Student: The site has an exposed glutamate in a loop, just after a pair of phenylalanines. It belongs to a STAS domain-containing protein from Solimonas, possibly one domain of the whole, and the binder is an antibody Fv.

Target: MSGLPEKLDLHSVPGLMPRADMLAASGTLDLSGVRQVDSAGVAFLVELQRRARRQQRDLSYTGAGERLRRLAAFFEVDTLLKLA

Starting design: VH: QVQLVQSGAEVKKPGASVKVSCKASGYTFTNYAMHWVRQAPGQGLEWMGTITAYDGEPNYAQKFQGRVSMTRDTSTSTVYMELSSLRYEDTAVYYCARGARDYSDPDSPGFGGYFAYWGQGTLVTVSS VL: QSVLTQPASVSGSPGQSITISCTGTSSDVFGFFPASWYQQHPGKAPKLMIYEDSERASGVSSRFSGSKSGNTASLTISGLQAEDEADYYCFSLHVIYFRVFGGGTKLTVL

Predicted structure:
């Protein structure tokens, strides 16, 4: 498990921020354990991609569920997120 | 060469409904999301909702949920926005605006949630 | 009260540079989402000027530049010209309201 909670949402995102640089540097994050996601969760994943870019690193996500994919499409950030 | 041409101005009474059309040309219609944005006289821009590119499903701002319906007709490349139970404060210019993400192109730029092309606007006046 | 705060007005003389700010709050995670900027002349539809914080839209003069630091996006217009007199709106995604515009800034060129 990549250290992401089952609920990636408004309540959990603040607690993840101290780890954001480390997560952005990881190269690949497995989202298969994420079962609940909201727009704050999408915002966090966007922020990780922006941090990875500033670190000059590639980051990709694996195992994204359908809810996350639909939210990413709704916000039109699905290409930016690089969901595999 | 992208064009978004909207239907003409409307005058409606409170409690009525209005349906505004937006005919698109110059691109593959179903490859892009379409948004509706309104602007009351002397006021700022307000996003109302989006029809997604690939499945044509509408998503509305909470403020309009229950009063707005957005649909599209792919055979005529036209998007419709219908606002019901009109109030005086619904007097505004209503714009259609196309998203920037080309869903048929895997190399399309990353963030596409902004409004690259706009219709000319449709004035809806609600008065008794 | 707009979710994204812009000054109501700014002014400058021809040839000067001006900057318009757009500030969100940390609770709306504005800093996580790319910002865009729109110019609107009276009676006209808005026109996209800047997207993804700093990218100029096609056909937009290099006098327009955008940046973002923390929870503040900025639009800078150098070499002010009379035709720059317009309303300017920032825009971003939002975790609660999904898509929001700033309240707008009227630019006057004196």
């Amino acid at each position: 498990m990549s250290g992401l909670p089952e609920k990636l949402d408004l309540h959990s995102v603040p607690g993840l921020m101290p780890r954001a640089d480390m997560l952005a540097a990881s190269g690949t994050l497995d989202l298969s354990g994420v079962r609940q996601v909201d727009s704050a969760g999408v915002a966090f994943l966007v922020e990780l991609q922006r941090r990875a870019r500033r670190q000059q690193r590639d980051l990709s996500y694996t195992g994204a569920g359908e809810r996350l994919r639909r939210l990413a499409a709704f916000f039109e950030v699905d290409t930016l997120l690089k969901l595999a | 060469q992208v064009q978004l041409v909207q239907s003409g101005a409307e005058v409606k009474k409170p409690g009525a409904s209005v349906k505004v059309s937006c005919k698109a040309s110059g691109y593959t219609f179903t490859n892009y999301a379409m948004h509706w944005v309104r602007q009351a006289p002397g006021q700022g821009l307000e996003w109302m909702g989006t029809i997604t590119a690939y499945d044509g499903e509408p998503n509305y701002a909470q403020k309009f949920q229950g009063r707005v319906s957005m649909t599209r007709d792919t055979s005529t490349s036209t998007v419709y926005m219908e606002l019901s139970s009109l109030r005086y404060e619904d007097t505004a210019v209503y714009y259609c605006a196309r998203g920037a993400r080309d869903y048929s192109d895997p190399d399309s730029p990353g963030f596409g949630g902004y409004f690259a092309y706009w219709g000319q606007g449709t004035l809806v006046t609600v008065s008794s | 009260q707009s979710v994204l705060t812009q000054p109501a007005s700014v002014s400058g003389s021809p040839g000067q540079s001006i900057t318009i700010s757009c500030t969100g709050t940390s609770s709306d995670v504005f800093g996580f989402f790319p910002a865009s900027w729109y110019q609107q002349h009276p009676g006209k539809a808005p026109k996209l000027m800047i997207y993804e914080d700093s990218e100029r839209a096609s056909g937009v003069s290099s006098r327009f530049s955008g940046s973002k630091s923390g929870n503040t996006a900025s639009l800078t217009i150098s070499g002010l010209q009379a035709e720059d007199e317009a309303d300017y709106y920032c825009f971003s995604l939002h975790v609660i309201y999904f898509r929001v515009f700033g309240g707008g800034t009227k630019l006057t060129v004196l």

How should I read the results?

Tutor: Every structure and binding effect here comes from a model, and none is an experimental finding. Numbering runs sequentially along each chain. Binder residues carry HC or LC, for heavy or light chain, and unprefixed residues are the target's, like that glutamate, E76. Each mutant is compared with the working design, the best so far.

Student: Take HC Y103I, LC F32A and LC F98L together. HC Y103 hydrogen-bonds to the A73 backbone, LC F32 lies against M17, A43, F44 and E47, and LC F98 rests on F74 and F75.

Tutor: This mutant is predicted to bind far worse, and the model cannot place it reliably on the target. Removing aromatic rings across the interface probably costs too much buried surface, though no single substitution can be blamed.

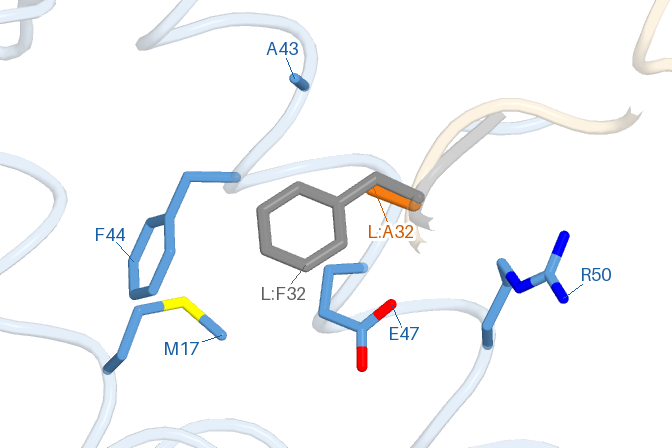
LC F32A near target M17, A43, F44, E47 and R50, with the old side chain gray, the new one orange and the target's residues blue. Here and below, any dashes link polar atoms that lie close in one sampled model; the text counts only contacts that most of the models share.

Student: What about HC Y103F with HC S108I? The tyrosine has that bond to A73, and the serine only grazes T79.

Tutor: The pair is predicted to be harmless, but no improvement, so it is left behind. HC F103 leans on A73, and the backbone of HC I108 hydrogen-bonds to T79. These contacts may offset the lost bond.

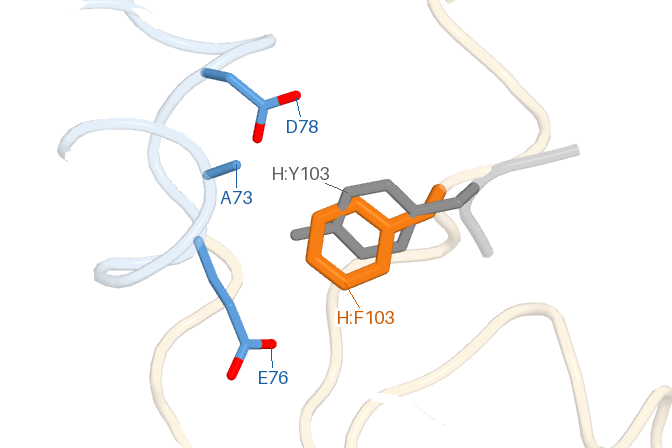
HC Y103F with target A73, E76 and D78.

Student: In CDR-L1, LC G31 skims E47 and R50, while LC F32 covers M17, A43, F44 and E47. Suppose we make LC G31D and LC F32H.

Tutor: The predicted effect is negative. The aspartate forms no salt bridge with R50. The histidine keeps M17 and A43 and hydrogen-bonds to E47, but loses F44. Polar groups may suit this largely hydrophobic patch poorly, and the loop may also miss the glycine's flexibility.

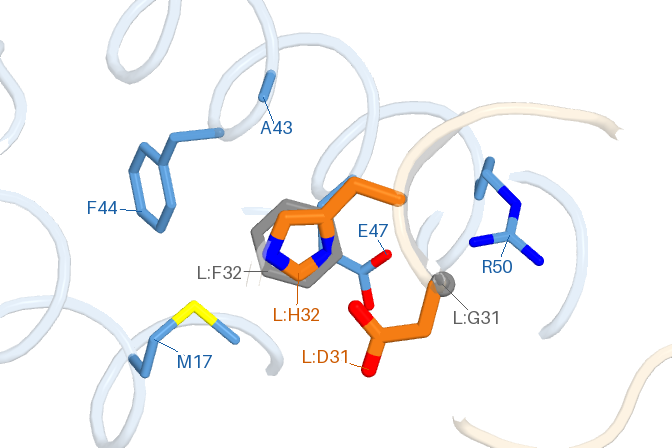
LC F32H and LC G31D with target M17, A43, F44, E47 and R50.

Student: HC G112 makes a backbone-to-backbone hydrogen bond with E76. LC V95 sits against S39 and A40, its backbone bonded to S39. How do HC G112N and LC V95F fare?

Tutor: Expect a weaker binder, for which the model finds no trustworthy arrangement. Both substitutions add bulk where the backbone approaches the target, so crowding is plausible at either position.

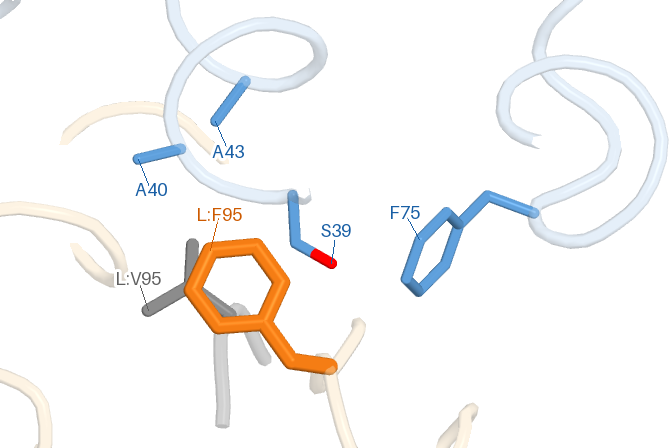
LC V95F with target S39, A40, A43 and F75.

Student: HC F29 in CDR-H1 has no lasting contact with the target. What does HC F29L do?

Tutor: It is predicted to boost binding, and it enters the working design. The leucine does not reach the target either, but HC F111 in CDR-H3 now meets L80. The loops may settle differently, though the contacts do not show how.

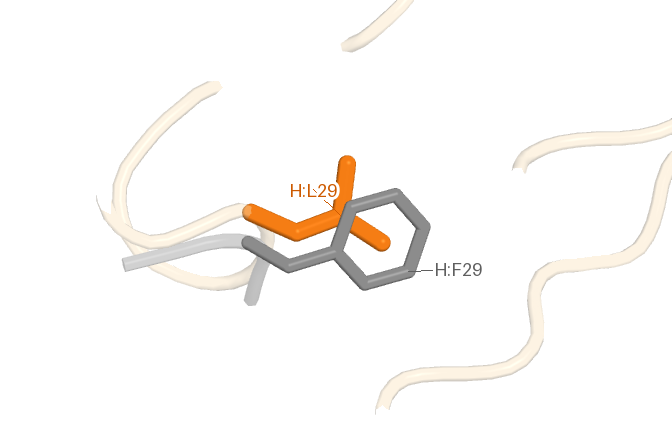
HC F29L, with no target residue close enough to draw.

Student: LC R99 in CDR-L3 forms a salt bridge with E76 and a hydrogen bond to the F74 backbone. What happens with LC R99H?

Tutor: It is predicted to diminish binding sharply. The histidine lies against F74 and F75 but makes neither polar interaction, and HC F111 leaves L80. Shorter and mostly uncharged, histidine probably leaves E76 short of partners in this design.

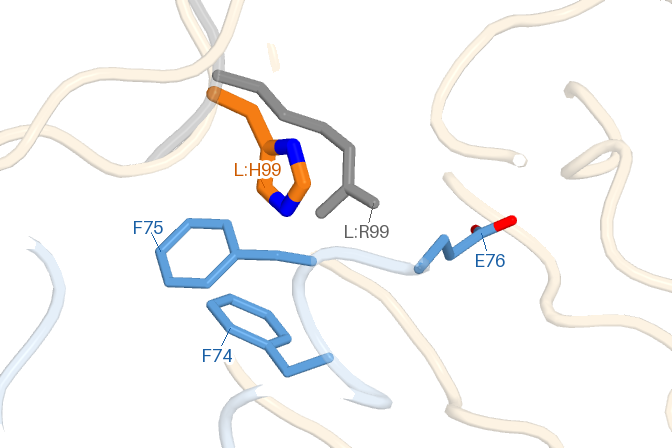
LC R99H with target F74, F75 and E76.

Student: And LC R99H with HC A33V? The arginine holds E76 and F74, and the alanine just brushes E76.

Tutor: That is predicted to bind worse, though less severely than LC R99H alone. HC V33 presses against E76, and the histidine again meets F74 and F75. LC V29 gains A40, while LC F32 loses F44. The valine may cushion the loss of the salt bridge without replacing it.

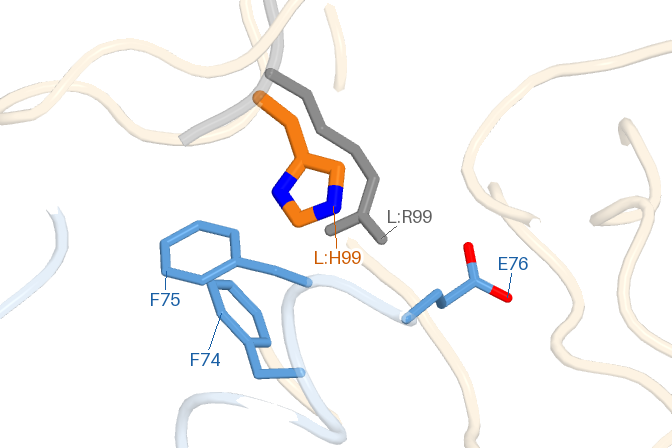
LC R99H, made alongside HC A33V, with target F74, F75 and E76.

Student: Suppose HC A33V, at the edge of E76, comes with LC F30I instead. LC F30 makes no consistent target contact.

Tutor: The combination is predicted to be harmful. The valine reaches E76, LC I30 stays off the target, and HC F111 loses L80. That loss may contribute, but the two substitutions cannot be separated.

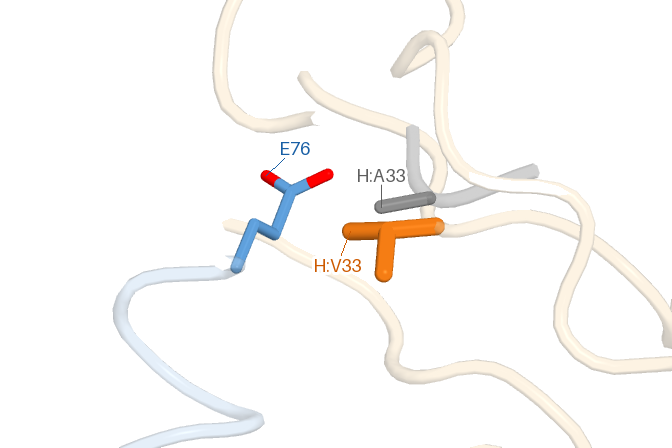
HC A33V with target E76.

Student: How does LC F32W do, where the phenylalanine lies across M17, A43, F44 and E47?

Tutor: The predicted effect is neutral, and the working design keeps phenylalanine. Tryptophan retains those contacts, adds V13 and makes a backbone hydrogen bond with R50. There seems to be room for a larger ring, but no evident reward.

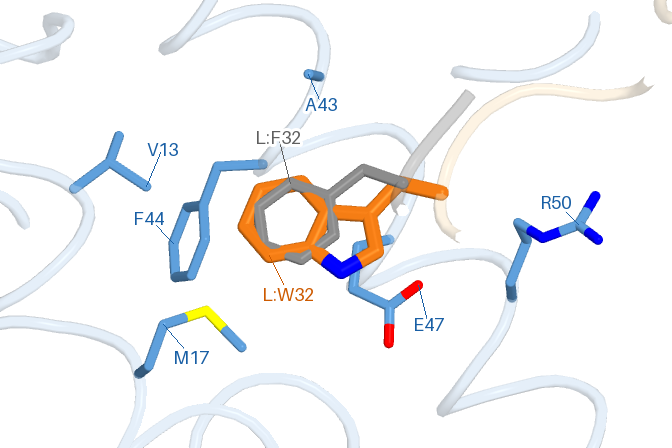
LC F32W with target V13, M17, A43, F44, E47 and R50.

Student: Nearby, LC V29 has only a glancing contact with A43. What about LC V29I?

Tutor: It is expected to bind about equally well and is not kept. Isoleucine comes near L10, A40 and A43, probably too loosely to bury much surface.

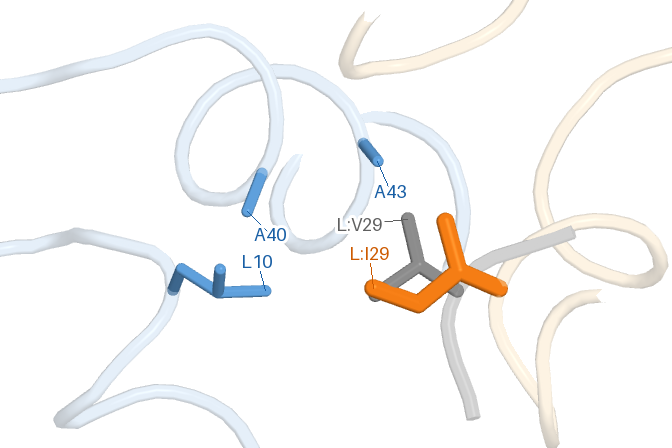
LC V29I with target L10, A40 and A43.

Student: HC G99 hardly reaches E76, while LC R99 bonds to both E76 and the F74 backbone. What if we combine HC G99S and LC R99H?

Tutor: The predicted effect is negative, though milder than with the histidine alone. HC S99 hydrogen-bonds to E76, and LC H99 rests on F74. HC T50 also meets F74 and the HC G110 backbone bonds to T79, but HC F111 loses L80. The hydroxyl may partly stand in for the arginine.

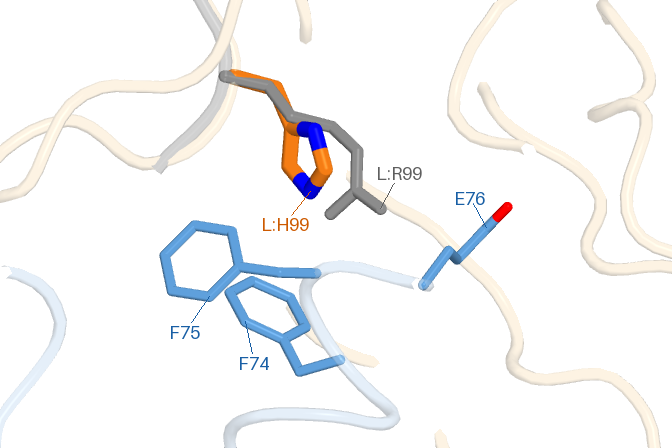
LC R99H, made alongside HC G99S, with target F74, F75 and E76.

Student: Now pair LC R99H, at the arginine holding E76 and F74, with LC P34M. The proline lightly touches R50.

Tutor: This is expected to be a much weaker binder. LC M34 lies along R50, but the histidine only skims F74 and F75. HC F111 loses L80, and LC F32 loses F44. Nothing new supports E76, which probably explains the resemblance to LC R99H alone.

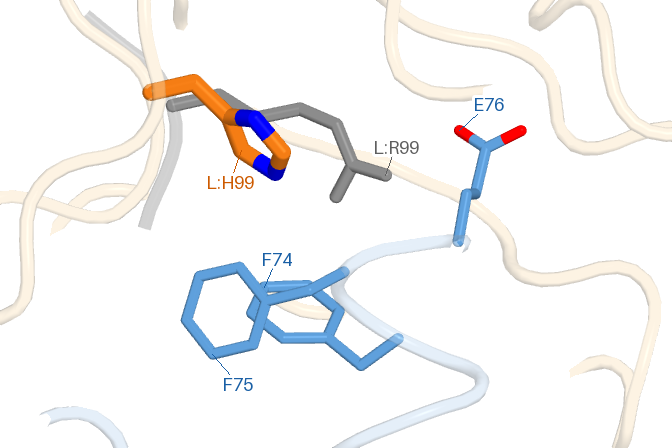
LC R99H, made alongside LC P34M, with target F74, F75 and E76.

Student: What about HC A33V with LC P34M? The old residues make only faint contacts, with E76 and R50 respectively.

Tutor: The pair is predicted to be helpful, and both join HC F29L in the working design. The valine sits against E76, and the methionine reaches V46, R50 and L80. LC F32 gives up M17, A43 and F44, suggesting that CDR-L1 rearranges. With LC R99 still present, the added nonpolar contact may pay off, but neither substitution earns the credit alone.

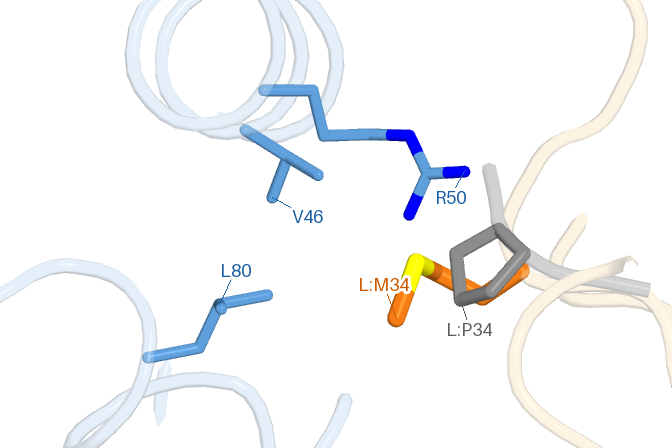
LC P34M with target V46, R50 and L80.

Student: In this working design LC F30 lies against V13, M17 and F44. HC G99 still grazes E76, and LC R99 keeps its bonds to E76 and F74. How about HC G99S, LC F30I and LC R99H together?

Tutor: The mutant is predicted to bind better, and all three are carried forward. HC S99 hydrogen-bonds to E76, LC H99 rests on F74, and LC I30 meets M17, A43 and E47. LC F98 gains S39, while LC M34 loses V46. Each substitution appeared earlier in an unfavorable mutant, so context seems decisive. Perhaps serine and valine together support E76 well enough to spare the arginine, while the shifted CDR-L1 gives isoleucine a surface to cover.

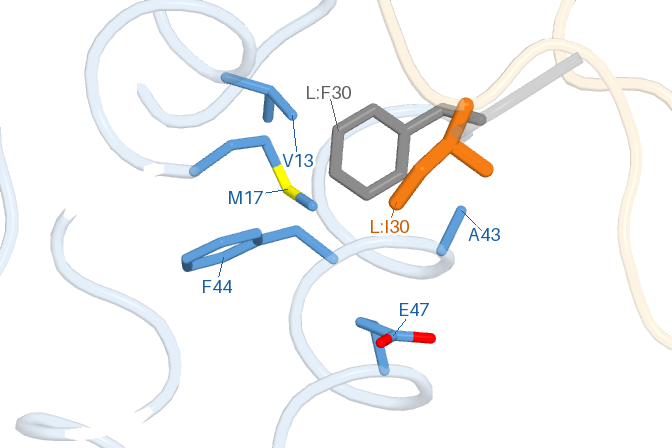
LC F30I with target V13, M17, A43, F44 and E47.

Student: Consider HC P109E, HC G113N and LC V95I. The proline rests against K82, the glycine is just within reach of E76, and the valine covers S39 and A40.

Tutor: The predicted effect is strongly negative. HC E109 loses touch with the target instead of pairing with K82. HC N113 meets E76 and bonds to the F75 backbone, and LC I95 keeps S39 and A40, adding a backbone bond to S39. However, HC F111 loses E76 and LC F98 loses S39. Replacing a proline and a glycine may distort CDR-H3, though the isoleucine could share the blame.

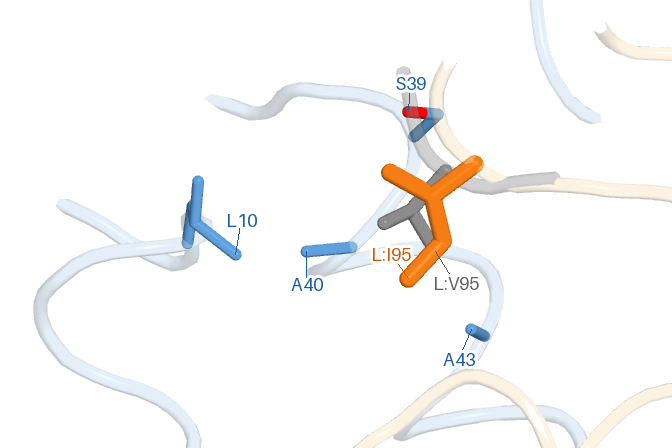
LC V95I with target L10, S39, A40 and A43.

Student: HC G112 now makes only slight contact with E76. What does HC G112S do by itself?

Tutor: It is predicted to diminish binding. The serine has no stable target contact. HC Y114 gains E76 and a bond to the F75 backbone, and LC F33 gains V42. But HC R101 no longer lies against T79, HC F111 loses V77, and LC M34 loses R50. Such widespread shifts suggest that the loop's shape depends on glycine, which also fits the earlier asparagine mutant.

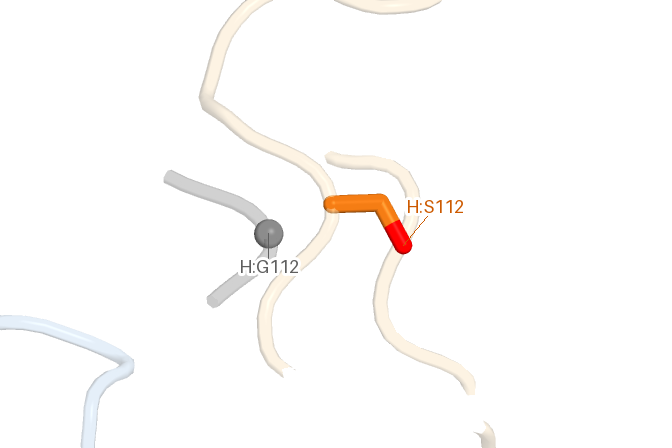
HC G112S, with no target residue near enough to show.

Student: Neither HC T52 in CDR-H2 nor LC A57 in CDR-L2 holds on to the target. What comes of HC T52D with LC A57P?

Tutor: They are predicted to be harmless, with no clear gain, and are not adopted. Both remain away from the target, although HC G112 regains its backbone bond with E76.

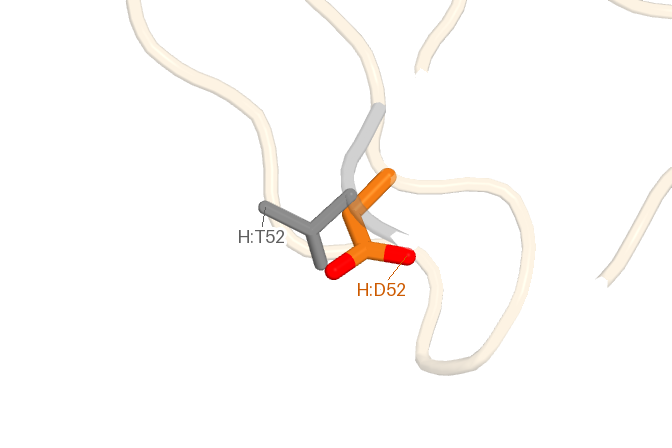
HC T52D, with no target residue within drawing range.

Student: Which design comes out best overall?

Tutor: The one with HC F29L, A33V and G99S, plus LC F30I, P34M and R99H. It is expected to be a far stronger binder than the start, and its interface is modelled with confidence.

Final design: VH: QVQLVQSGAEVKKPGASVKVSCKASGYTLTNYVMHWVRQAPGQGLEWMGTITAYDGEPNYAQKFQGRVSMTRDTSTSTVYMELSSLRYEDTAVYYCARSARDYSDPDSPGFGGYFAYWGQGTLVTVSS VL: QSVLTQPASVSGSPGQSITISCTGTSSDVIGFFMASWYQQHPGKAPKLMIYEDSERASGVSSRFSGSKSGNTASLTISGLQAEDEADYYCFSLHVIYFHVFGGGTKLTVL

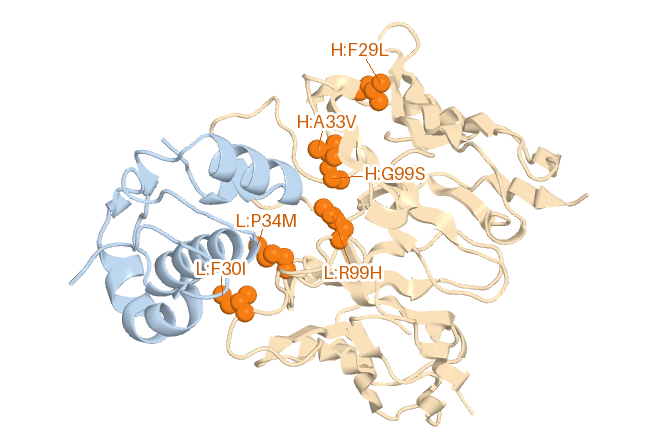
The whole final complex, with the target pale blue, the binder pale orange and the side chains that differ from the start as orange spheres.

Student: So what does this target want from a binder?

Tutor: The predictions favor aromatic side chains around F74 and F75, namely HC W47, LC F33 and LC F98, helped by LC L93, LC H99 and HC N59. At E76 they favor hydrogen-bond donors, HC H35 and HC S99, with nonpolar cover from HC V33 and HC F111. Beyond it, HC Y103 and HC R101 offer polar groups to D78 and T79.

The neighboring helices suit nonpolar side chains: LC V29 at P14 and M17, LC I30 at M17 and A43, and LC V95 at S39 and A40. R50 takes LC M34 alongside it and an acidic partner in LC D53. Away from the interface, leucine is preferred to phenylalanine at HC position 29.

The predictions argue against stripping several aromatic contacts at once, making CDR-L1 more polar, and replacing the glycines and proline near the tip of CDR-H3, most clearly HC G112. They also disfavor removing LC R99 on its own, since histidine there is favored only once both the surroundings of E76 and CDR-L1 have changed.